Scientist: A phenylalanine on one of the target's strands lies beneath a binder helix, with a lysine close by. The target is the EfeO-type cupredoxin-like domain-containing protein from an Actinomycetes bacterium, and the binder is a 77-residue minibinder.

Target: MSRRGFRSAAVVVVLALGALSTGCTSTPSDPLVIPGDTPDSLAPDGAVIELSDVTLKPRVVEITEGGSVVWINRDRTAHQLVSLAPNVFETPRLNEGESHVQSFTKPGTYPYFCTIHNEMKGTIVVYYAH

Starting binder: QSPYDFDLDLIRRELREMGKSEEEVEATAEFVRNLSLEIKKFLHRIIPRAQPESDAERVQVIYNYYDARMEYEEKNQ

In silico complex, binder last:
Amino acid sequence: MSRRGFRSAAVVVVLALGALSTGCTSTPSDPLVIPGDTPDSLAPDGAVIELSDVTLKPRVVEITEGGSVVWINRDRTAHQLVSLAPNVFETPRLNEGESHVQSFTKPGTYPYFCTIHNEMKGTIVVYYAH
Amino acid sequence: QSPYDFDLDLIRRELREMGKSEEEVEATAEFVRNLSLEIKKFLHRIIPRAQPESDAERVQVIYNYYDARMEYEEKNQ
Repeated sequence: MSRRGFRSAAVVVVLALGALSTGCTSTPSDPLVIPGDTPDSLAPDGAVIELSDVTLKPRVVEITEGGSVVWINRDRTAHQLVSLAPNVFETPRLNEGESHVQSFTKPGTYPYFCTIHNEMKGTIVVYYAH
Repeated sequence: QSPYDFDLDLIRRELREMGKSEEEVEATAEFVRNLSLEIKKFLHRIIPRAQPESDAERVQVIYNYYDARMEYEEKNQ
């Protein structure tokens, strides 16, 4: 069920997304990060996001530029987290008990998702420091 | 060759046989072309790191990406 099955599955994905084909979906040419619109703030230098119950806790995290986020997988199932903007950040596959640290040097808003679980979508907001 | 090199002419033909209008045929073909490009530019690097064990899991990665992107675009459009 290799190449033939994948090509059939791709057709299913295309048909499932067909209602959205008019006017259409395109890949953003710029990162899904909005530089310079993030206000100055007293946000912390870092945050911890727990992955449990197939959920990001918290779903939205606010940090100061230069800060870091740590994802810690407390689920028995694996997770992999990837920014919507290409090449901004990605984690490896995180098995139970594994963690990943990501630094953010550029202010902006960084939406991301779990490649494995459809429900898991989150956002890192990075503020200017003063 | 690549499993992501979709045969657009075959897809157009199949859609016409299903009774889709020419507008739907061309919109779908354009979407599949962009999907193939997106996979080749970005997702082909991401999918192996998820360590999928089946083609269904590979398709799930692609679906989860586009679902998240559409949700974000709807909220920020």

Colleague: That is the target's Phe113, with Lys121 beside it. The binder meets this face through its third and fourth helices. All the structures and outcomes here are computed, and none rests on a measured affinity.

Scientist: If I46Y and V61T were made in the binder, would binding suffer?

Colleague: Yes, predicted binding would suffer badly. Ile46, on helix 3, originally rests against the target's Val82 and Glu90, and Val61, on helix 4, against its Thr115. This candidate has no reliable placement. Added bulk at 46 or polarity at 61 could be responsible.

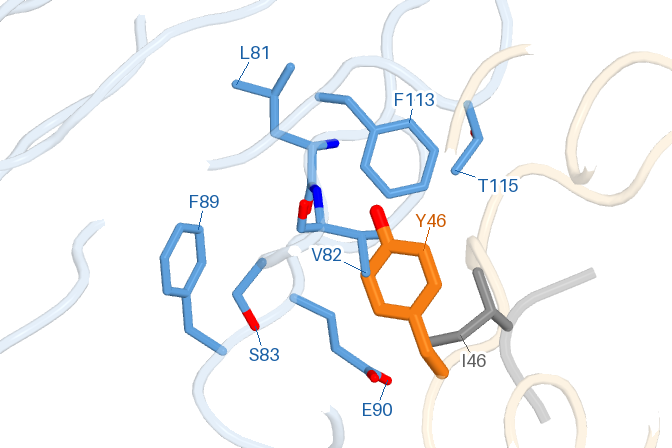
I46Y overlaid on the earlier pose near target Val82 and Glu90, with the old side chain gray, the new one orange and target residues blue. In every panel, a dashed line is a polar contact in that particular model; the text goes by what most predictions agree on, which may be fewer bonds.

Scientist: What verdict would you give V61H with R69N?

Colleague: Very unfavourable; predicted binding drops steeply. A larger, polar ring replaces the valine at Thr115, and asparagine replaces a helix 4 arginine that only grazes the target's Leu84. The docking is too uncertain to show new contacts.

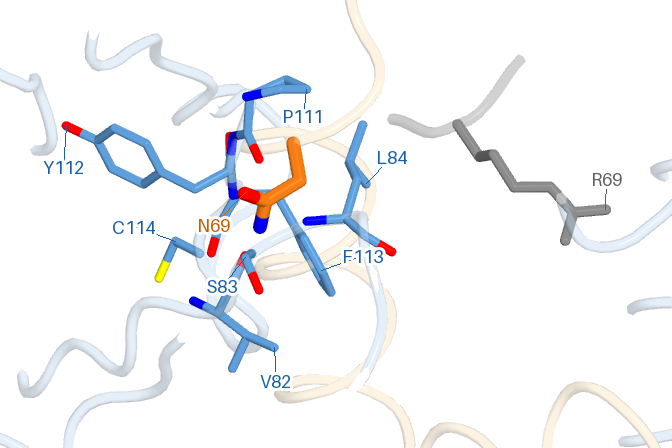
R69N overlaid on the earlier pose near target Leu84 and Phe113.

Scientist: How does binding shift, if at all, with L10Y and Q60I?

Colleague: It shifts far downward in the prediction, and no dependable pose emerges. Leu10, on helix 1, starts without lasting target contact, and Gln60, on helix 4, just brushes the target's Thr115 and Ile116. Such thin contacts don't explain the loss.

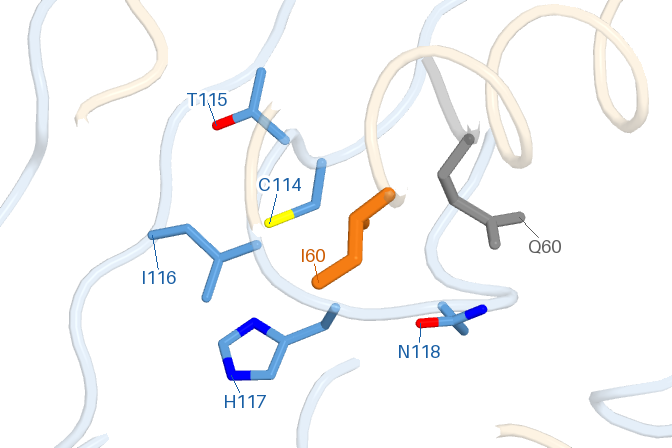
Q60I near target Thr115 and Ile116.

Scientist: Do F31I and V61H weaken the interaction?

Colleague: Yes, they are predicted to weaken it. The binder docks differently: position 31 on helix 2, previously free of the target, meets its Thr109, while His61 loses Thr115. Histidine may fit poorly where valine sits, though both mutations could contribute.

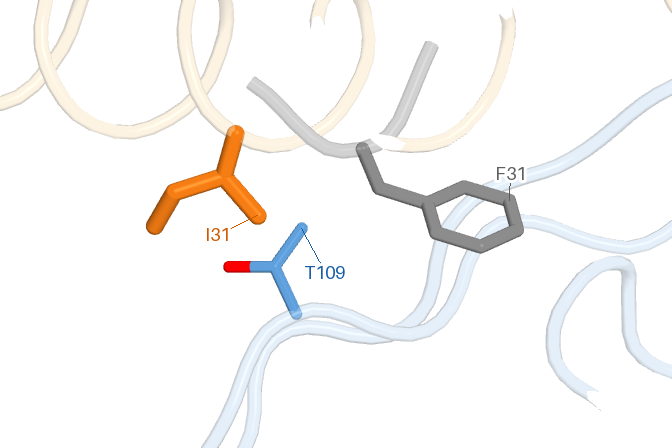
F31I near target Thr109, with the old binder overlaid on the new pose.

Scientist: True or false: with V61S and R69T, the binder no longer binds as well as the working design.

Colleague: True, it is expected to bind far less well, with no trustworthy placement. Both side chains shrink, and serine offers Thr115 little nonpolar surface. Polar replacements at 61 keep accompanying losses, but always alongside another mutation.

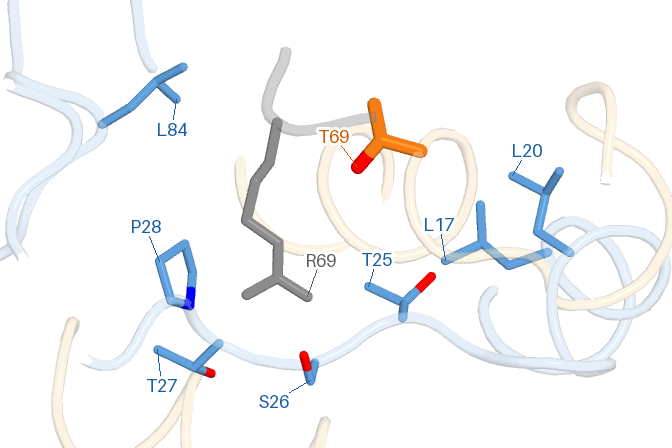
R69T overlaid on the earlier pose near target Leu84 and Pro28.

Scientist: With F42L and I46E, would the complex be more or less stable?

Colleague: Much less stable, as modelled, and its arrangement is unresolved. Phe42, on helix 3, normally covers the target's Val82 and Pro86. Leucine offers less surface, and Glu46 would bring a negative charge beside the target's Glu90. Either could hurt.

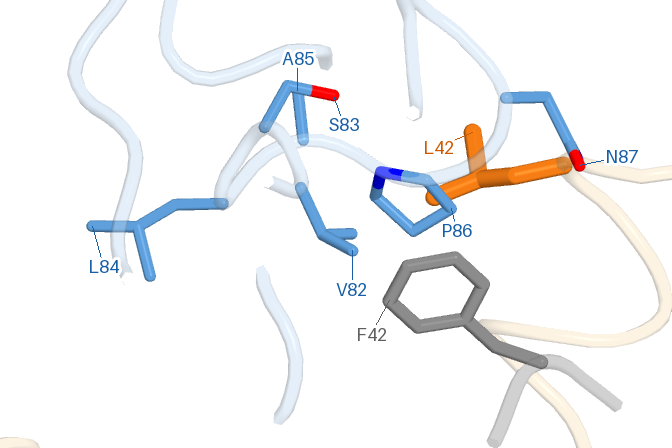
F42L overlaid on the earlier pose near target Val82 and Pro86.

Scientist: Would binding suffer with E38Y and I46W?

Colleague: Yes, the prediction has it suffering. Trp46 keeps Val82 but leaves Glu90, and position 38 on helix 3 newly reaches the target's Pro28. The binder shifts, making some fresh contacts, but Phe42 loses Pro86, and Ala50 and Gln51 lose the target's Arg93. The large ring may displace the helix.

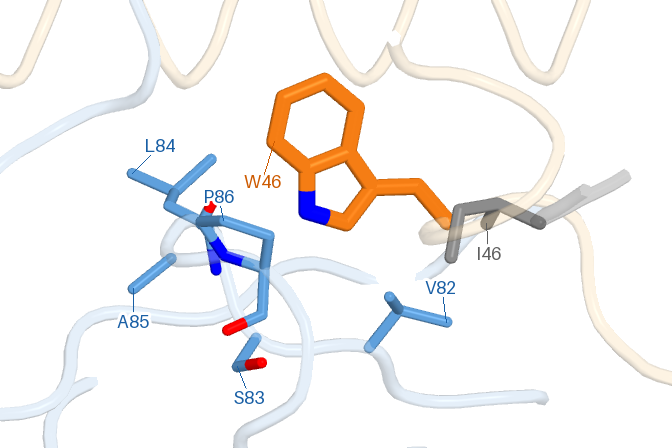
I46W near target Val82, with the old binder overlaid on the new pose.

Scientist: What is your verdict on V32R with Y72T?

Colleague: Strongly unfavourable for computed binding, with no convincing pose. Tyr72, on helix 4, ordinarily spans the target's Leu84 and Pro111, which threonine is probably too short to do. Val32, on helix 2, has no regular target contact, but a charge there might disturb the binder's fold.

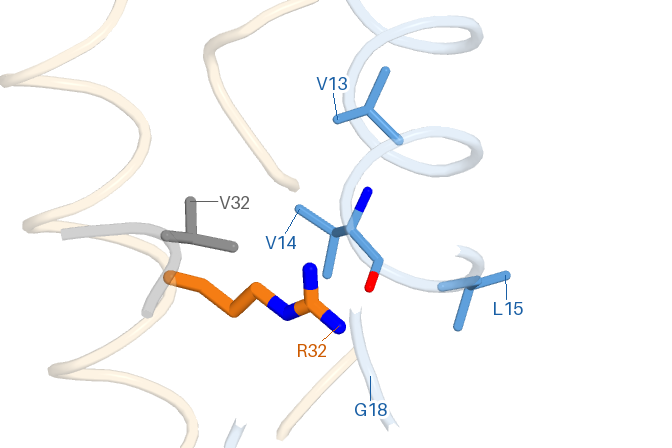
V32R overlaid on the earlier pose near target Val14 and Leu15.

Scientist: Can you tell me how binding shifts with V59A and A68E?

Colleague: Downward, by prediction. Ala68, on helix 4, nestles against the target's Phe113 and Lys121. In the candidate's different pose, Glu68 holds neither, and position 59, previously out of contact, skims Thr115. I infer that the spot over Phe113 prefers something small and uncharged.

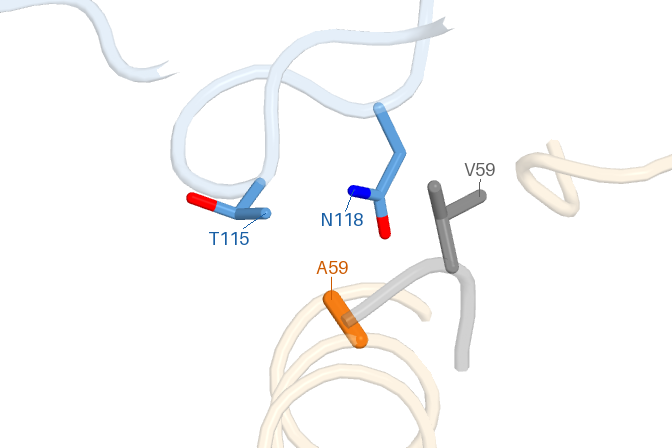
V59A near target Thr115 and Asn118, with the old binder overlaid on the new pose.

Scientist: Does N64V with E73R weaken the interaction?

Colleague: Yes, severely in the model, leaving the placement in doubt. Asn64, on helix 4, lies against Phe113 and hydrogen-bonds to the target's Thr115 backbone and Asn118. Valine's side chain cannot make those bonds. That is the likelier cause, since Glu73 has no persistent target contact.

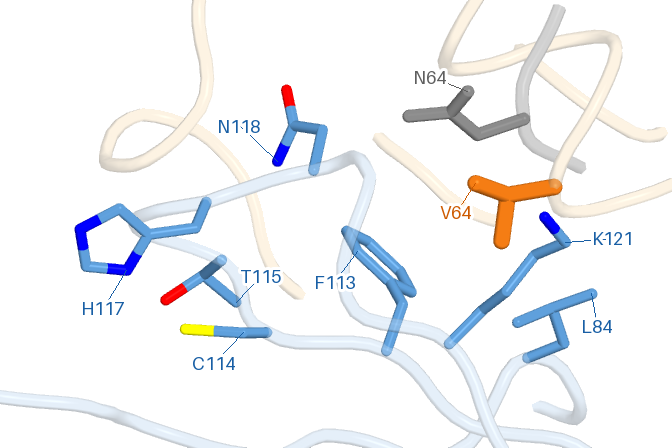
N64V near target Phe113, Thr115 and Asn118.

Scientist: True or false: with F42W and V61I, the binder falls behind the working design.

Colleague: False; it is predicted to bind better. The pose adjusts, but Trp42 still covers Val82 and Pro86, and Ile61 still meets Thr115. Slightly larger hydrophobic side chains plausibly fill these spots more fully, though the credit can't be divided. Both mutations enter the working design.

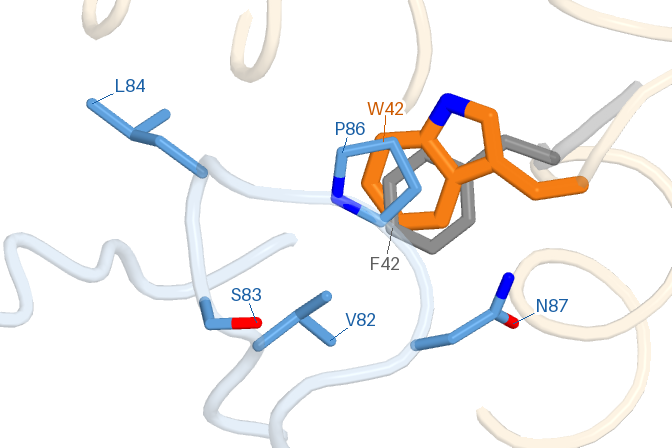
F42W near target Val82 and Pro86, with the old binder overlaid on the new pose.

Scientist: If K20V and E74Q went in, would the complex be more or less stable?

Colleague: Far more stable, by computation. Neither loop position 20 nor helix 4 position 74 holds the target before or after, so their own contacts don't explain it. The binder resettles, bringing its Ile39 against Pro86, Trp42 against the target's Asn87, and Arg69 against Leu84. Both mutations are carried forward.

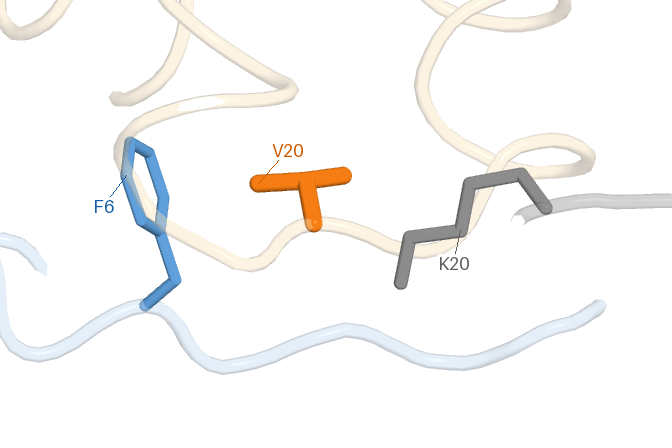
K20V with target Phe6, the old binder overlaid on the new pose.

Scientist: Would V20I and A56D make binding suffer?

Colleague: No, it is expected to hold steady. Position 20 stays clear of the target, and position 56 on helix 4 gives up only a faint touch on the target's Arg4 as the pose shifts. The working design is unchanged.

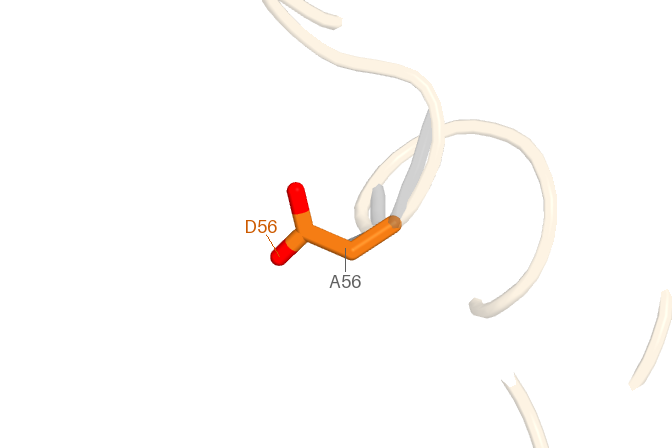
A56D with the old binder overlaid on the new pose and no target residue close enough to draw.

Scientist: What verdict goes to D67W with E73Q?

Colleague: Very unfavourable; modelled binding falls sharply. Asp67, on helix 4, hydrogen-bonds to Asn118 and forms a salt bridge with Lys121. Tryptophan does neither, leaning on the target's Arg7, while position 73 stays out of contact. The binder's Asn64 also loses its packing against Thr115, and Glu71 its packing against Lys121.

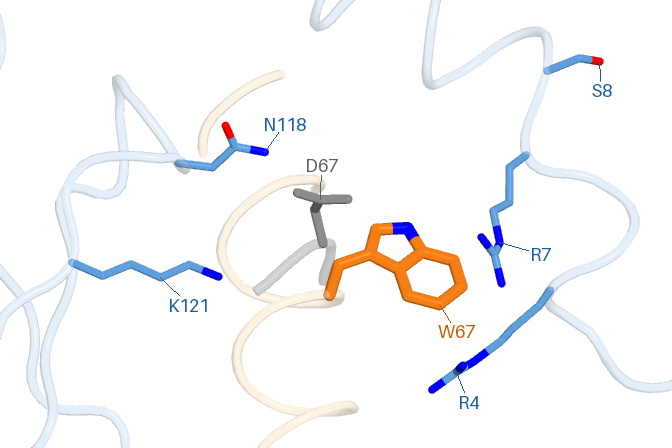
D67W near target Arg7, Asn118 and Lys121.

Scientist: Which way, if any, does binding shift with V20Y and D67S?

Colleague: Steeply downward, the prediction says. Ser67 only grazes Asn118 and cannot form the salt bridge, while Tyr20 stays off the target. The shifted binder gains contacts with Glu90 and Arg93, but Ile39 leaves Pro86, Trp42 leaves Val82 and Asn64 leaves Phe113.

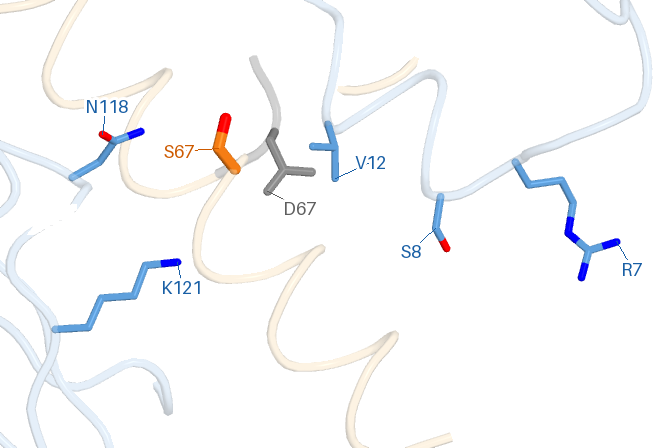
D67S near target Asn118 and Lys121.

Scientist: Do A50P and D67A weaken the interaction?

Colleague: Yes, greatly, as computed, with no credible docking. Ala50, at the end of helix 3, touches the target's Gln80 and makes a backbone hydrogen bond to Arg93. Proline could distort that backbone, and Ala67 again removes the acid near Lys121.

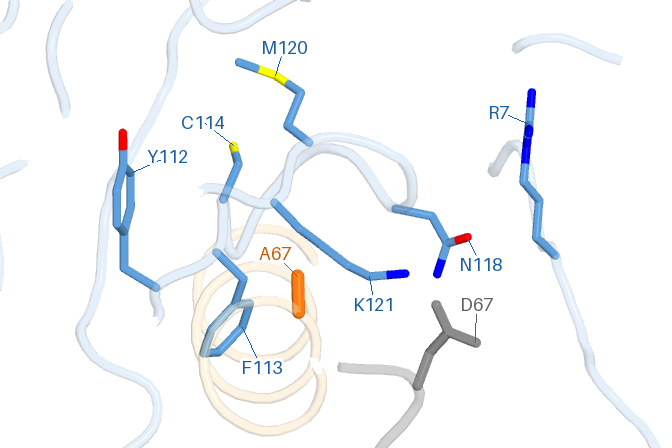
D67A overlaid on the earlier pose near target Asn118 and Lys121.

Scientist: True or false: E24N with A50L binds less well than the working design.

Colleague: False; predicted binding is about the same. Leu50 trades the Arg93 bond for a backbone bond to Gln80 and reaches Val82 and Glu90. Ile46 loses those same partners, so the exchange may cancel out. Position 24, on helix 2, remains out of contact. Neither mutation is kept.

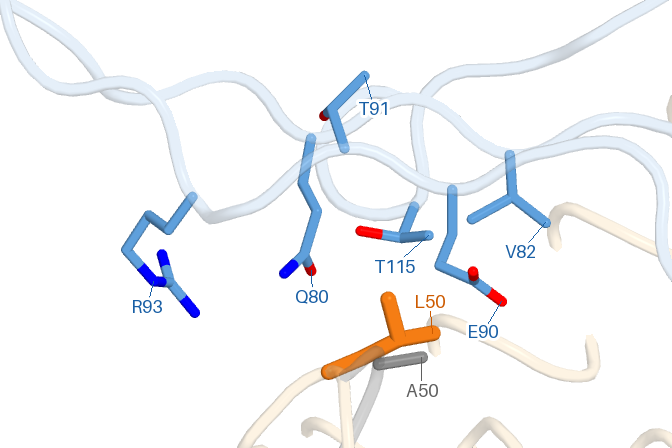
A50L near target Gln80, Val82, Glu90 and Arg93.

Scientist: With E57Q and D67E, is the complex more or less stable?

Colleague: About equally stable in the model, so the working design stands. Position 57, on helix 4, loses a slight touch on Arg4, and Ile46 slips off Glu90. Glu67 merely brushes Asn118, with no lasting salt bridge. Since tryptophan, serine and alanine all accompany large losses, negative charge here may matter more than those exact bonds.

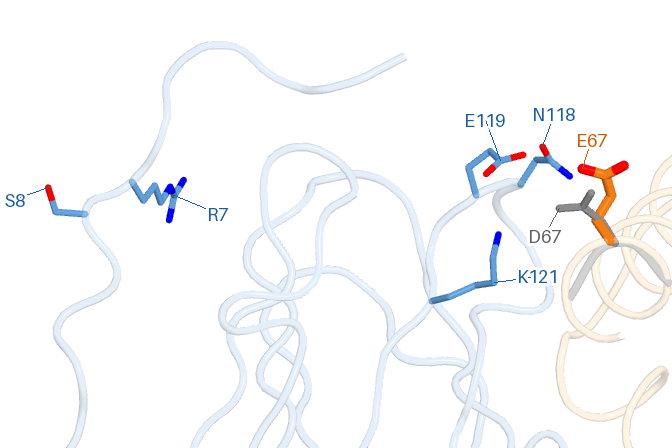
D67E near target Asn118 and Lys121.

Scientist: Which design comes out best overall?

Colleague: The one carrying K20V, F42W, V61I and E74Q. It is predicted to bind far better than the start, with a confidently modelled interface.

Final binder: QSPYDFDLDLIRRELREMGVSEEEVEATAEFVRNLSLEIKKWLHRIIPRAQPESDAERVQIIYNYYDARMEYEQKNQ

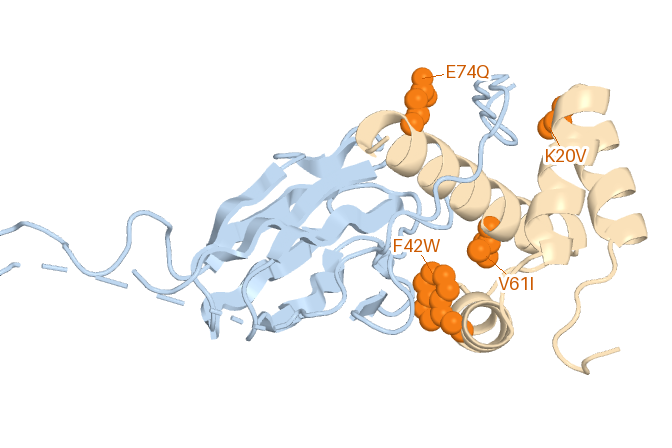
The final complex, with the target pale blue, the binder pale orange and side chains that differ from the start as orange spheres.

Scientist: So what does this target want from a binder?

Colleague: On helix 3, the predictions favor a large aromatic at 42 over the target's Val82 and Pro86, and a medium hydrophobic residue at 46. The binder's Arg45 and Arg49 pair with Glu90, though neither is varied, and position 50 accepts alanine or leucine.

On helix 4, they favor a branched hydrophobic residue at 61 against Thr115, asparagine at 64 for hydrogen bonds, and an acid at 67 near Asn118 and Lys121. Ala68 sits over Phe113, Glu71 pairs with Lys121, and Tyr72 covers Leu84 and Pro111.

They disfavor polar residues at 61, aromatics or an acid at 46, a neutral residue at 67, glutamate at 68, and losing Asn64 or Tyr72. Every candidate pairs two mutations, so these preferences are inferences, and positions away from the interface can matter too.